A phenylalanine on a strand, beside a long helix with small residues along its face, marks this site on an endonuclease domain-containing protein from Sphingomonadales. The binder is a 76-residue helical miniprotein. Nothing here is measured in a lab: structures and binding effects alike are computational predictions.

Target: MPTRDALLTSRARSLREQATGVEHKLWAKLRARQLMGAKFVRQFPAAGYIADFACREHMLIVELDGSQHFESAYDDVRTKALEAQSYTVLRFWNRDVIDNLEGVIGAIEAALLLAVQRWEERHKAGIGERAADD

Starting binder: SERLRRIAEALLAILRRLVRHVARENADDPEAARRKLEFIYRQFQKPLEGYARMGNREMGEQLMRIIKEGYEEMMR

The binder's first two helices lie against the target's long helix, with the second also reaching the strand at Leu90 and Phe92. Each candidate is compared with the parent sequence, the best binder design so far.

## Candidate 1

Incorporating R3V/K36R/F39M/L63A is predicted to reduce affinity sharply. In the parent sequence, Arg3 pairs with target Glu121, Lys36 hydrogen-bonds to the backbone of target Asp99, and Phe39 rests on target Phe92 and Asp96. Binder Leu63 only grazes target Leu114. The candidate has no reliable bound arrangement, so the cause cannot be traced.

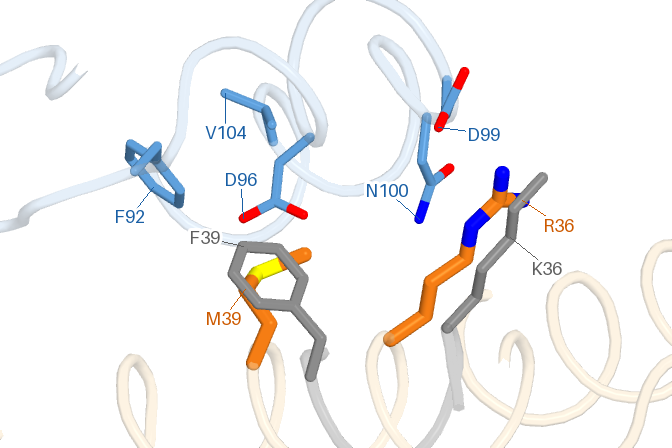
F39M and K36R near target Phe92, Asp96 and Asp99, with old side chains gray, new ones orange and target residues blue. These views use one predicted model apiece and draw its polar contacts as dashes; the description keeps to bonds found in a majority of the models.

## Candidate 2

Swapping in H21M/K36H/F39L is expected to leave a much weaker binder. His21, which lies against target Glu102, is replaced along with binder Lys36 and Phe39, and again the placement is uncertain. Both candidates so far remove the ring at binder position 39, suggesting it matters, though both also alter position 36.

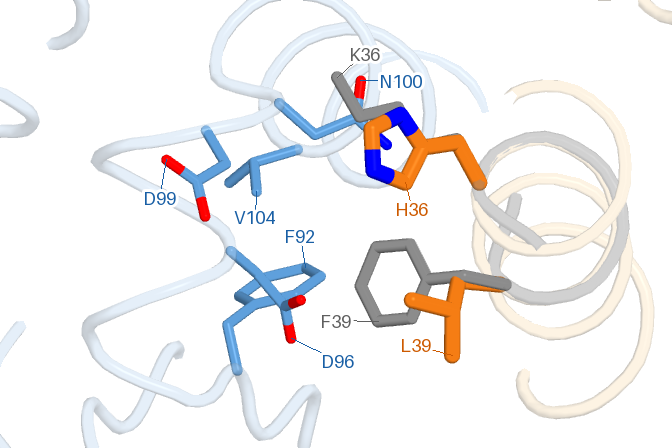
F39L and K36H, laid onto the earlier design's pose, near target Phe92, Asp96 and Asp99.

## Candidate 3

R3E/G50Q probably improves binding, the prediction says. In the first helix, binder Arg3 pairs with target Glu121 but sits near the positive Lys124; glutamate forms a salt bridge with that lysine instead. In the second, Gly50 only brushes target Arg118, whereas glutamine reaches target Thr88 and hydrogen-bonds to the backbone of Val89. Either could supply the gain, and both enter the parent sequence.

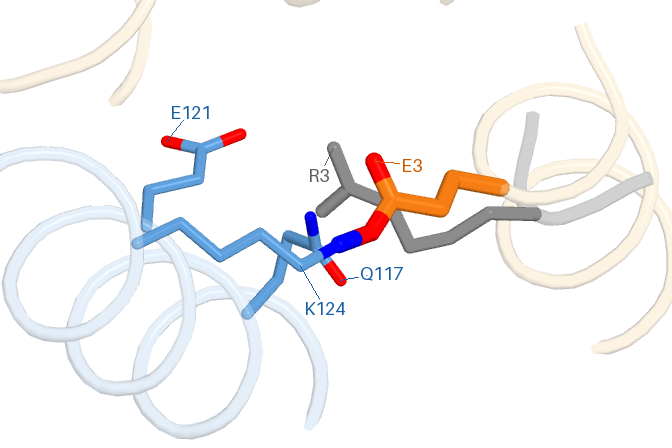
R3E beside target Gln117, Glu121 and Lys124.

## Candidate 4

With I14L/Y51V/R53E in place, predicted binding falls. Binder Tyr51 spans target Leu114, Gln117, Arg118 and Glu121, while the short valine reaches only Arg118. Reversing the charge of binder Arg53 removes its salt bridge to target Glu83. Binder Leu14 trades target Gly106 and Leu113 for Ala110. The losses at 51 and 53 look the likelier causes, and the parent sequence stays.

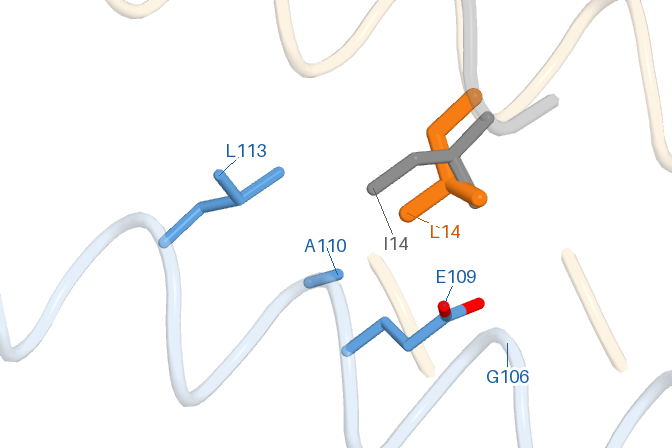
I14L among target Gly106, Glu109, Ala110 and Leu113.

## Candidate 5

Note on I14L/H21S/Y51E/G55H: computed binding goes up. Binder Tyr51 again loses its broad contact, but glutamate offers a salt bridge to target Arg118, and the new His55 leans on that arginine too. Binder Ser21 hydrogen-bonds to target Glu102, which histidine merely touched. Leu14 sits as it does in candidate 4, so the difference presumably comes from the other positions. All four changes carry forward.

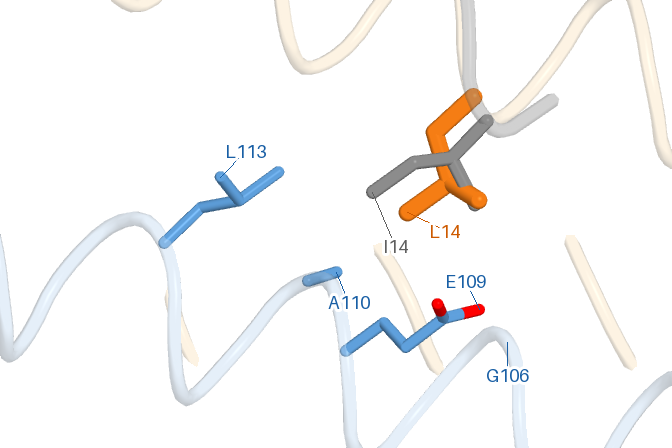
I14L against target Glu109 and Ala110, with Gly106 and Leu113 nearby.

## Candidate 6

The model says A10R/F39W/P47I strengthens the interface. Binder Arg10 keeps alanine's contact with target Leu113 and adds a salt bridge to Glu120. Trp39 covers target Phe92, Gly103 and Val104, and hydrogen-bonds to Asp96, which a phenylalanine ring cannot do. Where binder Pro47 meets only target Ala111, isoleucine also reaches Leu90 and Ala107, and it should suit a helix better. All three join the parent sequence, their separate shares unknown.

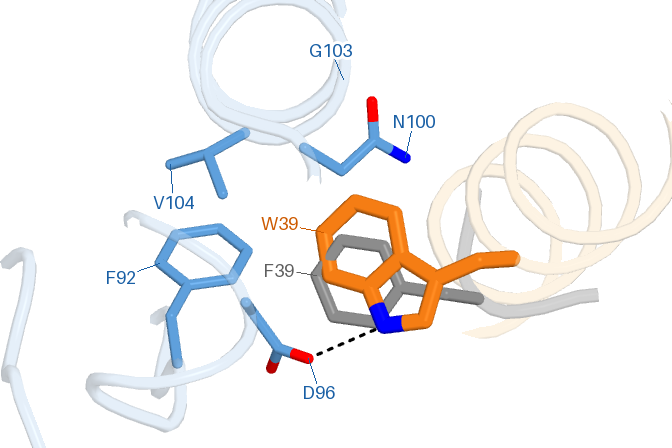
F39W among target Phe92, Asp96, Gly103 and Val104.

## Candidate 7

Incorporating E3R/R17I is not expected to alter affinity. Binder position 3 switches its salt bridge from target Lys124 back to Glu121, while Ile17 gives up arginine's pairing with target Glu109. With opposite charges side by side, this end of the target helix seems to accept either sign. The parent sequence stands.

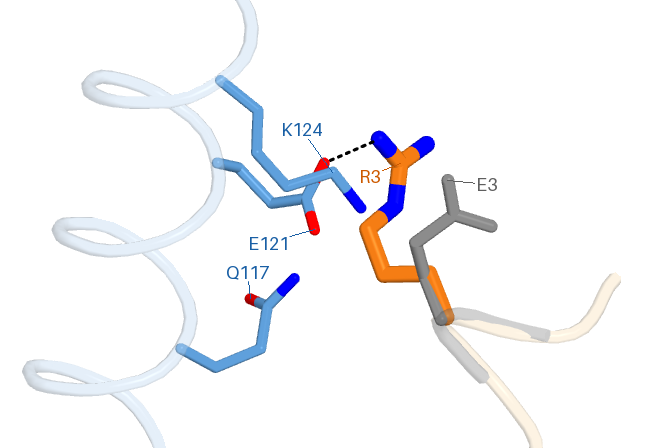
E3R near target Glu121 and Lys124.

## Candidate 8

Swapping in I7M/R10Y leaves an equally good predicted binder. Methionine covers the same target Leu113, Leu114 and Gln117 as isoleucine. Binder Tyr10 keeps Leu113 but loses the salt bridge to target Glu120, which suggests that bridge is dispensable. Neither change is kept.

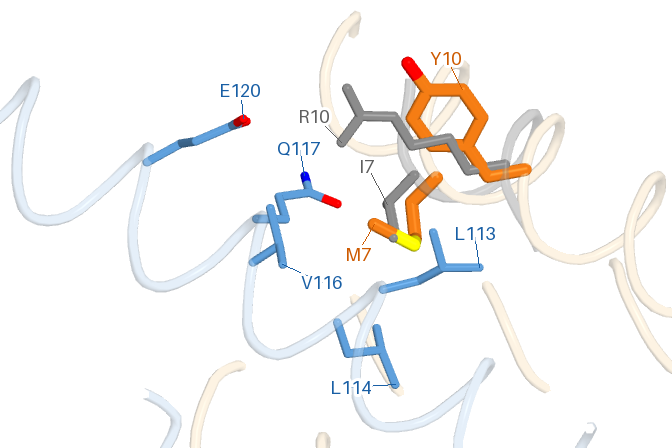
I7M and R10Y along target Leu113, Leu114, Gln117 and Glu120.

## Candidate 9

A23R/W39F/M54Q probably makes no difference to modelled binding. Binder Phe39 covers the same surface as tryptophan, without the hydrogen bond to target Asp96, so the ring may be what counts. Binder Gln54 stays against target Glu83 and adds a backbone hydrogen bond at Tyr87, which could mask a loss. Position 23 makes no lasting contact either way. The parent sequence holds.

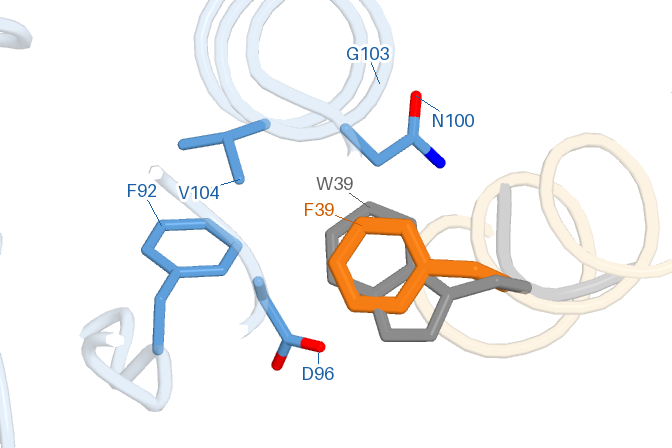
W39F beside target Phe92, Asp96, Gly103 and Val104.

## Candidate 10

With R10W/H55Q in place, predicted binding stays level. Binder Trp10 still rests on target Leu113, and Gln55 takes over from histidine against target Arg118. Binder positions 6 and 10 both lose their salt bridges to target Glu120 at no apparent cost, perhaps because exposed ion pairs compete with water. Nothing carries forward.

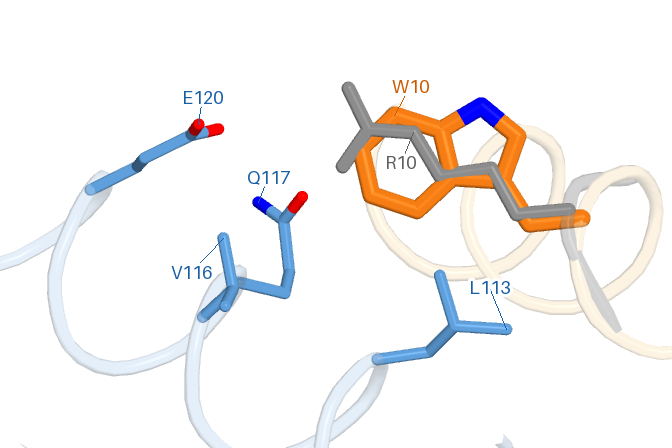
R10W near target Leu113 and Glu120.

## Candidate 11

Note on I7A/A32E/W39F: computed binding stays put. Binder Ala7 gives up isoleucine's contact with target Leu113 and Leu114, leaving a backbone hydrogen bond to Gln117. Binder Glu32 just skims target Asp99, and Phe39 again fills in for tryptophan. The contacts do not explain why losing hydrophobic surface costs so little. The parent sequence remains.

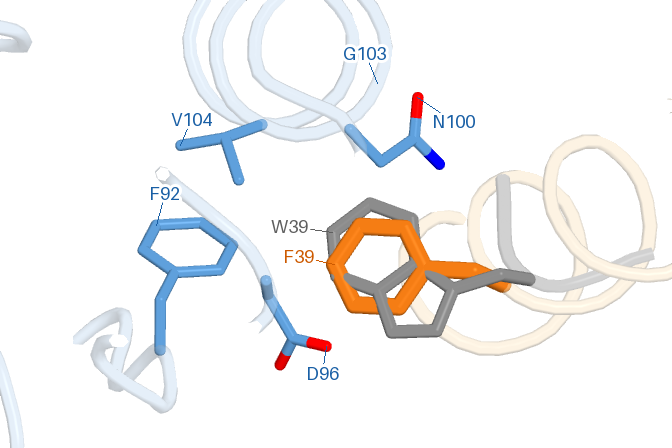
W39F with target Phe92, Asp96, Gly103 and Val104.

## Candidate 12

The model says W39K/I40Y/I47L/M54N greatly weakens the interface. Binder Lys39 pairs with target Asp96 but abandons Phe92, Gly103 and Val104, and the salt bridge is plausibly poor compensation. Binder Tyr40 adds a hydrogen bond to target Asn100 while bringing a bulkier group to Gly103. Leu47 shifts from target Leu90 and Ala107 toward Ala110 and Leu114, and Asn54 hardly reaches target Glu83. The set is dropped.

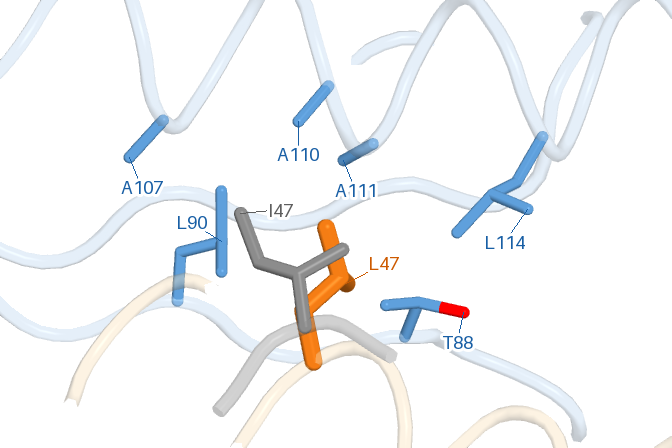
I47L among target Leu90, Ala107, Ala110, Ala111 and Leu114.

## Candidate 13

Incorporating L11P/L18K/F44I is predicted to reduce affinity. Binder Leu11 lies on target Ala110 and Leu113; proline meets Leu114 instead and may distort the first helix. Binder Lys18 leaves leucine's place over target Glu102 and Gly106 to pair with Glu109. Ile44 keeps phenylalanine's contact with target Ala110. Disturbed hydrophobic packing is a reasonable explanation, and the parent sequence stays.

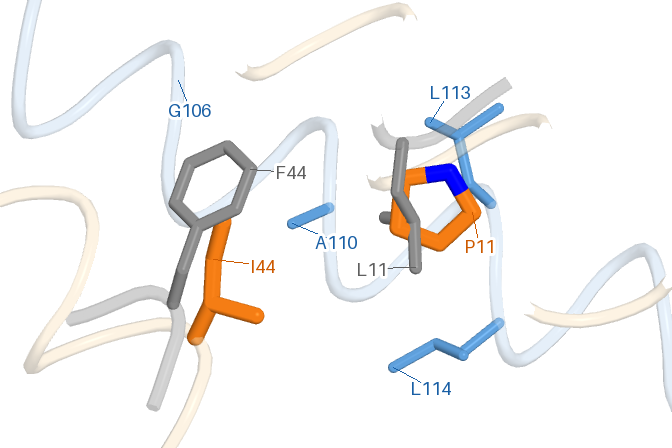
L11P and F44I near target Ala110, Leu113 and Leu114.

## Candidate 14

Swapping in R6L/R10I/V22I/I40Y is expected to leave a weaker binder. Both binder arginines lose their pairing with target Glu120, though candidate 10 tolerates that loss. Position 22 remains marginal. Binder Tyr40 spreads from target Gly103 to Gly106, while Gln43 loses target Ala107, hinting that the ring props the helices apart. None of these is kept.

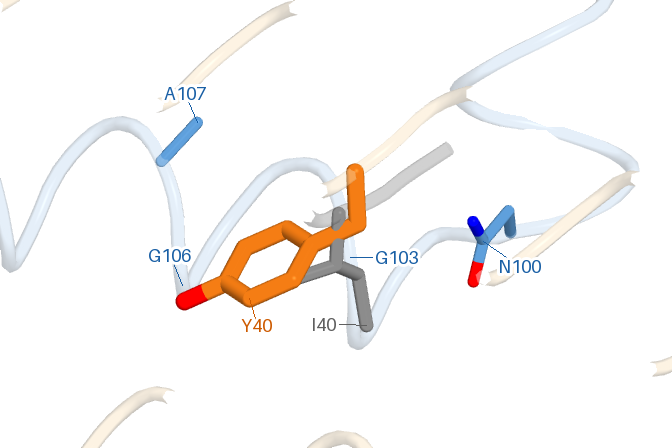
I40Y over target Gly103, Gly106 and Ala107.

## Candidate 15

R10T/I40W/M54T probably impairs binding severely, according to the model. Binder Trp40 covers target Gly103, Gly106 and Ala107, even hydrogen-bonding to the Gly106 backbone, yet Gln43 again loses Ala107. Thr10 retains target Leu113 but not Glu120, and Thr54 lets go of target Glu83. Every candidate with a large ring at binder position 40 does worse, suggesting crowding, although each has other changes. The parent sequence stands.

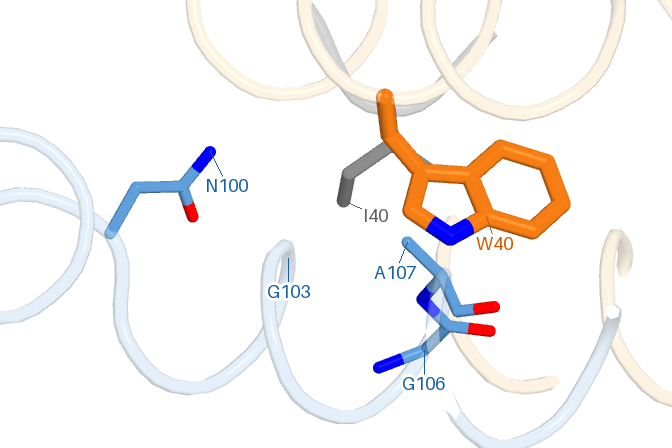
I40W over target Gly103, Gly106 and Ala107.

## Candidate 16

With E3Q/V22K/I47G in place, predicted binding holds steady. Binder Gln3 stays against target Glu121 but loses the Lys124 bridge. Gly47 surrenders target Leu90, Ala107 and Ala111. Meanwhile binder Lys22, longer than valine, pairs with target Glu102 and hydrogen-bonds to Asn100, so gains and losses may cancel. The changes are not adopted.

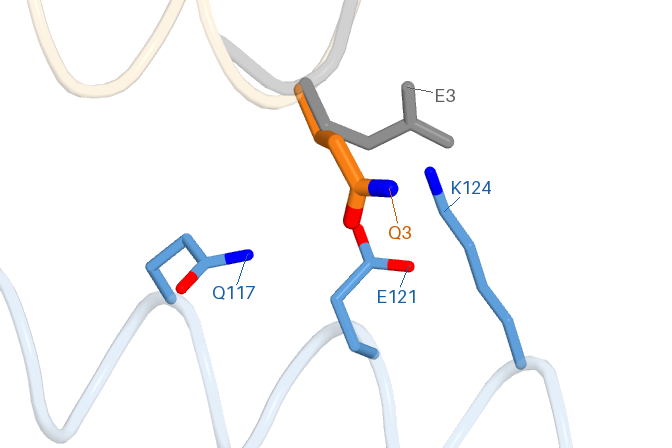
E3Q near target Glu121 and Lys124.

## Candidate 17

Note on E3S/I7V/Q43R/I47L: computed binding is about unchanged. Binder Ser3 hydrogen-bonds to target Glu121 in place of the Lys124 bridge, and Val7 retains only target Gln117. Arg43 moves from target Ala107 to Phe92 and the backbone of Arg91. Leu47 sits on target Ala110, Ala111 and Leu114 as in candidate 12, so it is unlikely to explain that drop alone. The parent sequence is retained.

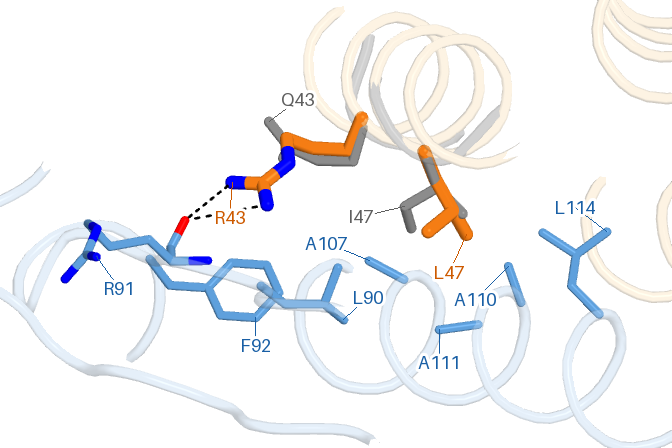
I47L and Q43R near target Arg91, Phe92, Ala110, Ala111 and Leu114.

## What this target wants

Candidate 6 is the best overall, carrying R3E/A10R/I14L/H21S/F39W/P47I/G50Q/Y51E/G55H. Its predicted binding is far better than that of the starting design, with a confidently modelled interface.

Final binder: SEELRRIAERLLALLRRLVRSVARENADDPEAARRKLEWIYRQFQKILEQEARMHNREMGEQLMRIIKEGYEEMMR

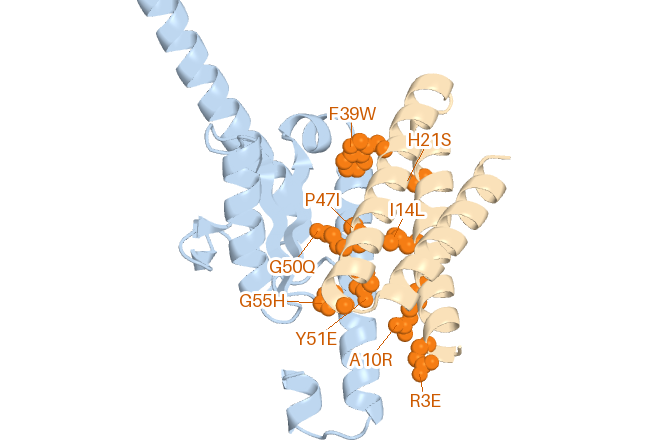
The final complex, with the target pale blue, the binder pale orange and side chains that differ from the start as orange spheres.

The predictions favor a hydrophobic center with polar edges, though changes made in groups leave each residue's role an inference. Binder position 39 appears to need an aromatic ring, tryptophan or phenylalanine, over target Phe92, Gly103 and Val104. Binder Leu11, Leu14, Leu18 and Ile40 supply medium-sized aliphatic side chains along the target's Gly103, Gly106, Ala110 and Leu113. Ile47 links that helix to target Leu90, though the position tolerates alternatives.

At the edges, the favored design uses Ser21 to hydrogen-bond with target Glu102, Gln50 to reach the Val89 backbone, Glu51 and His55 to meet Arg118, and Arg53 and Met54 to meet Glu83. Binder positions 3, 7 and 10 are forgiving.

The predictions argue against large rings at binder position 40 and non-aromatic residues at 39. More tentatively, they disfavor proline at 11, lysine at 18, a reversed charge at 53 and short side chains at 54. An added hydrogen bond or salt bridge does not appear to make up for a disturbed fit at the center.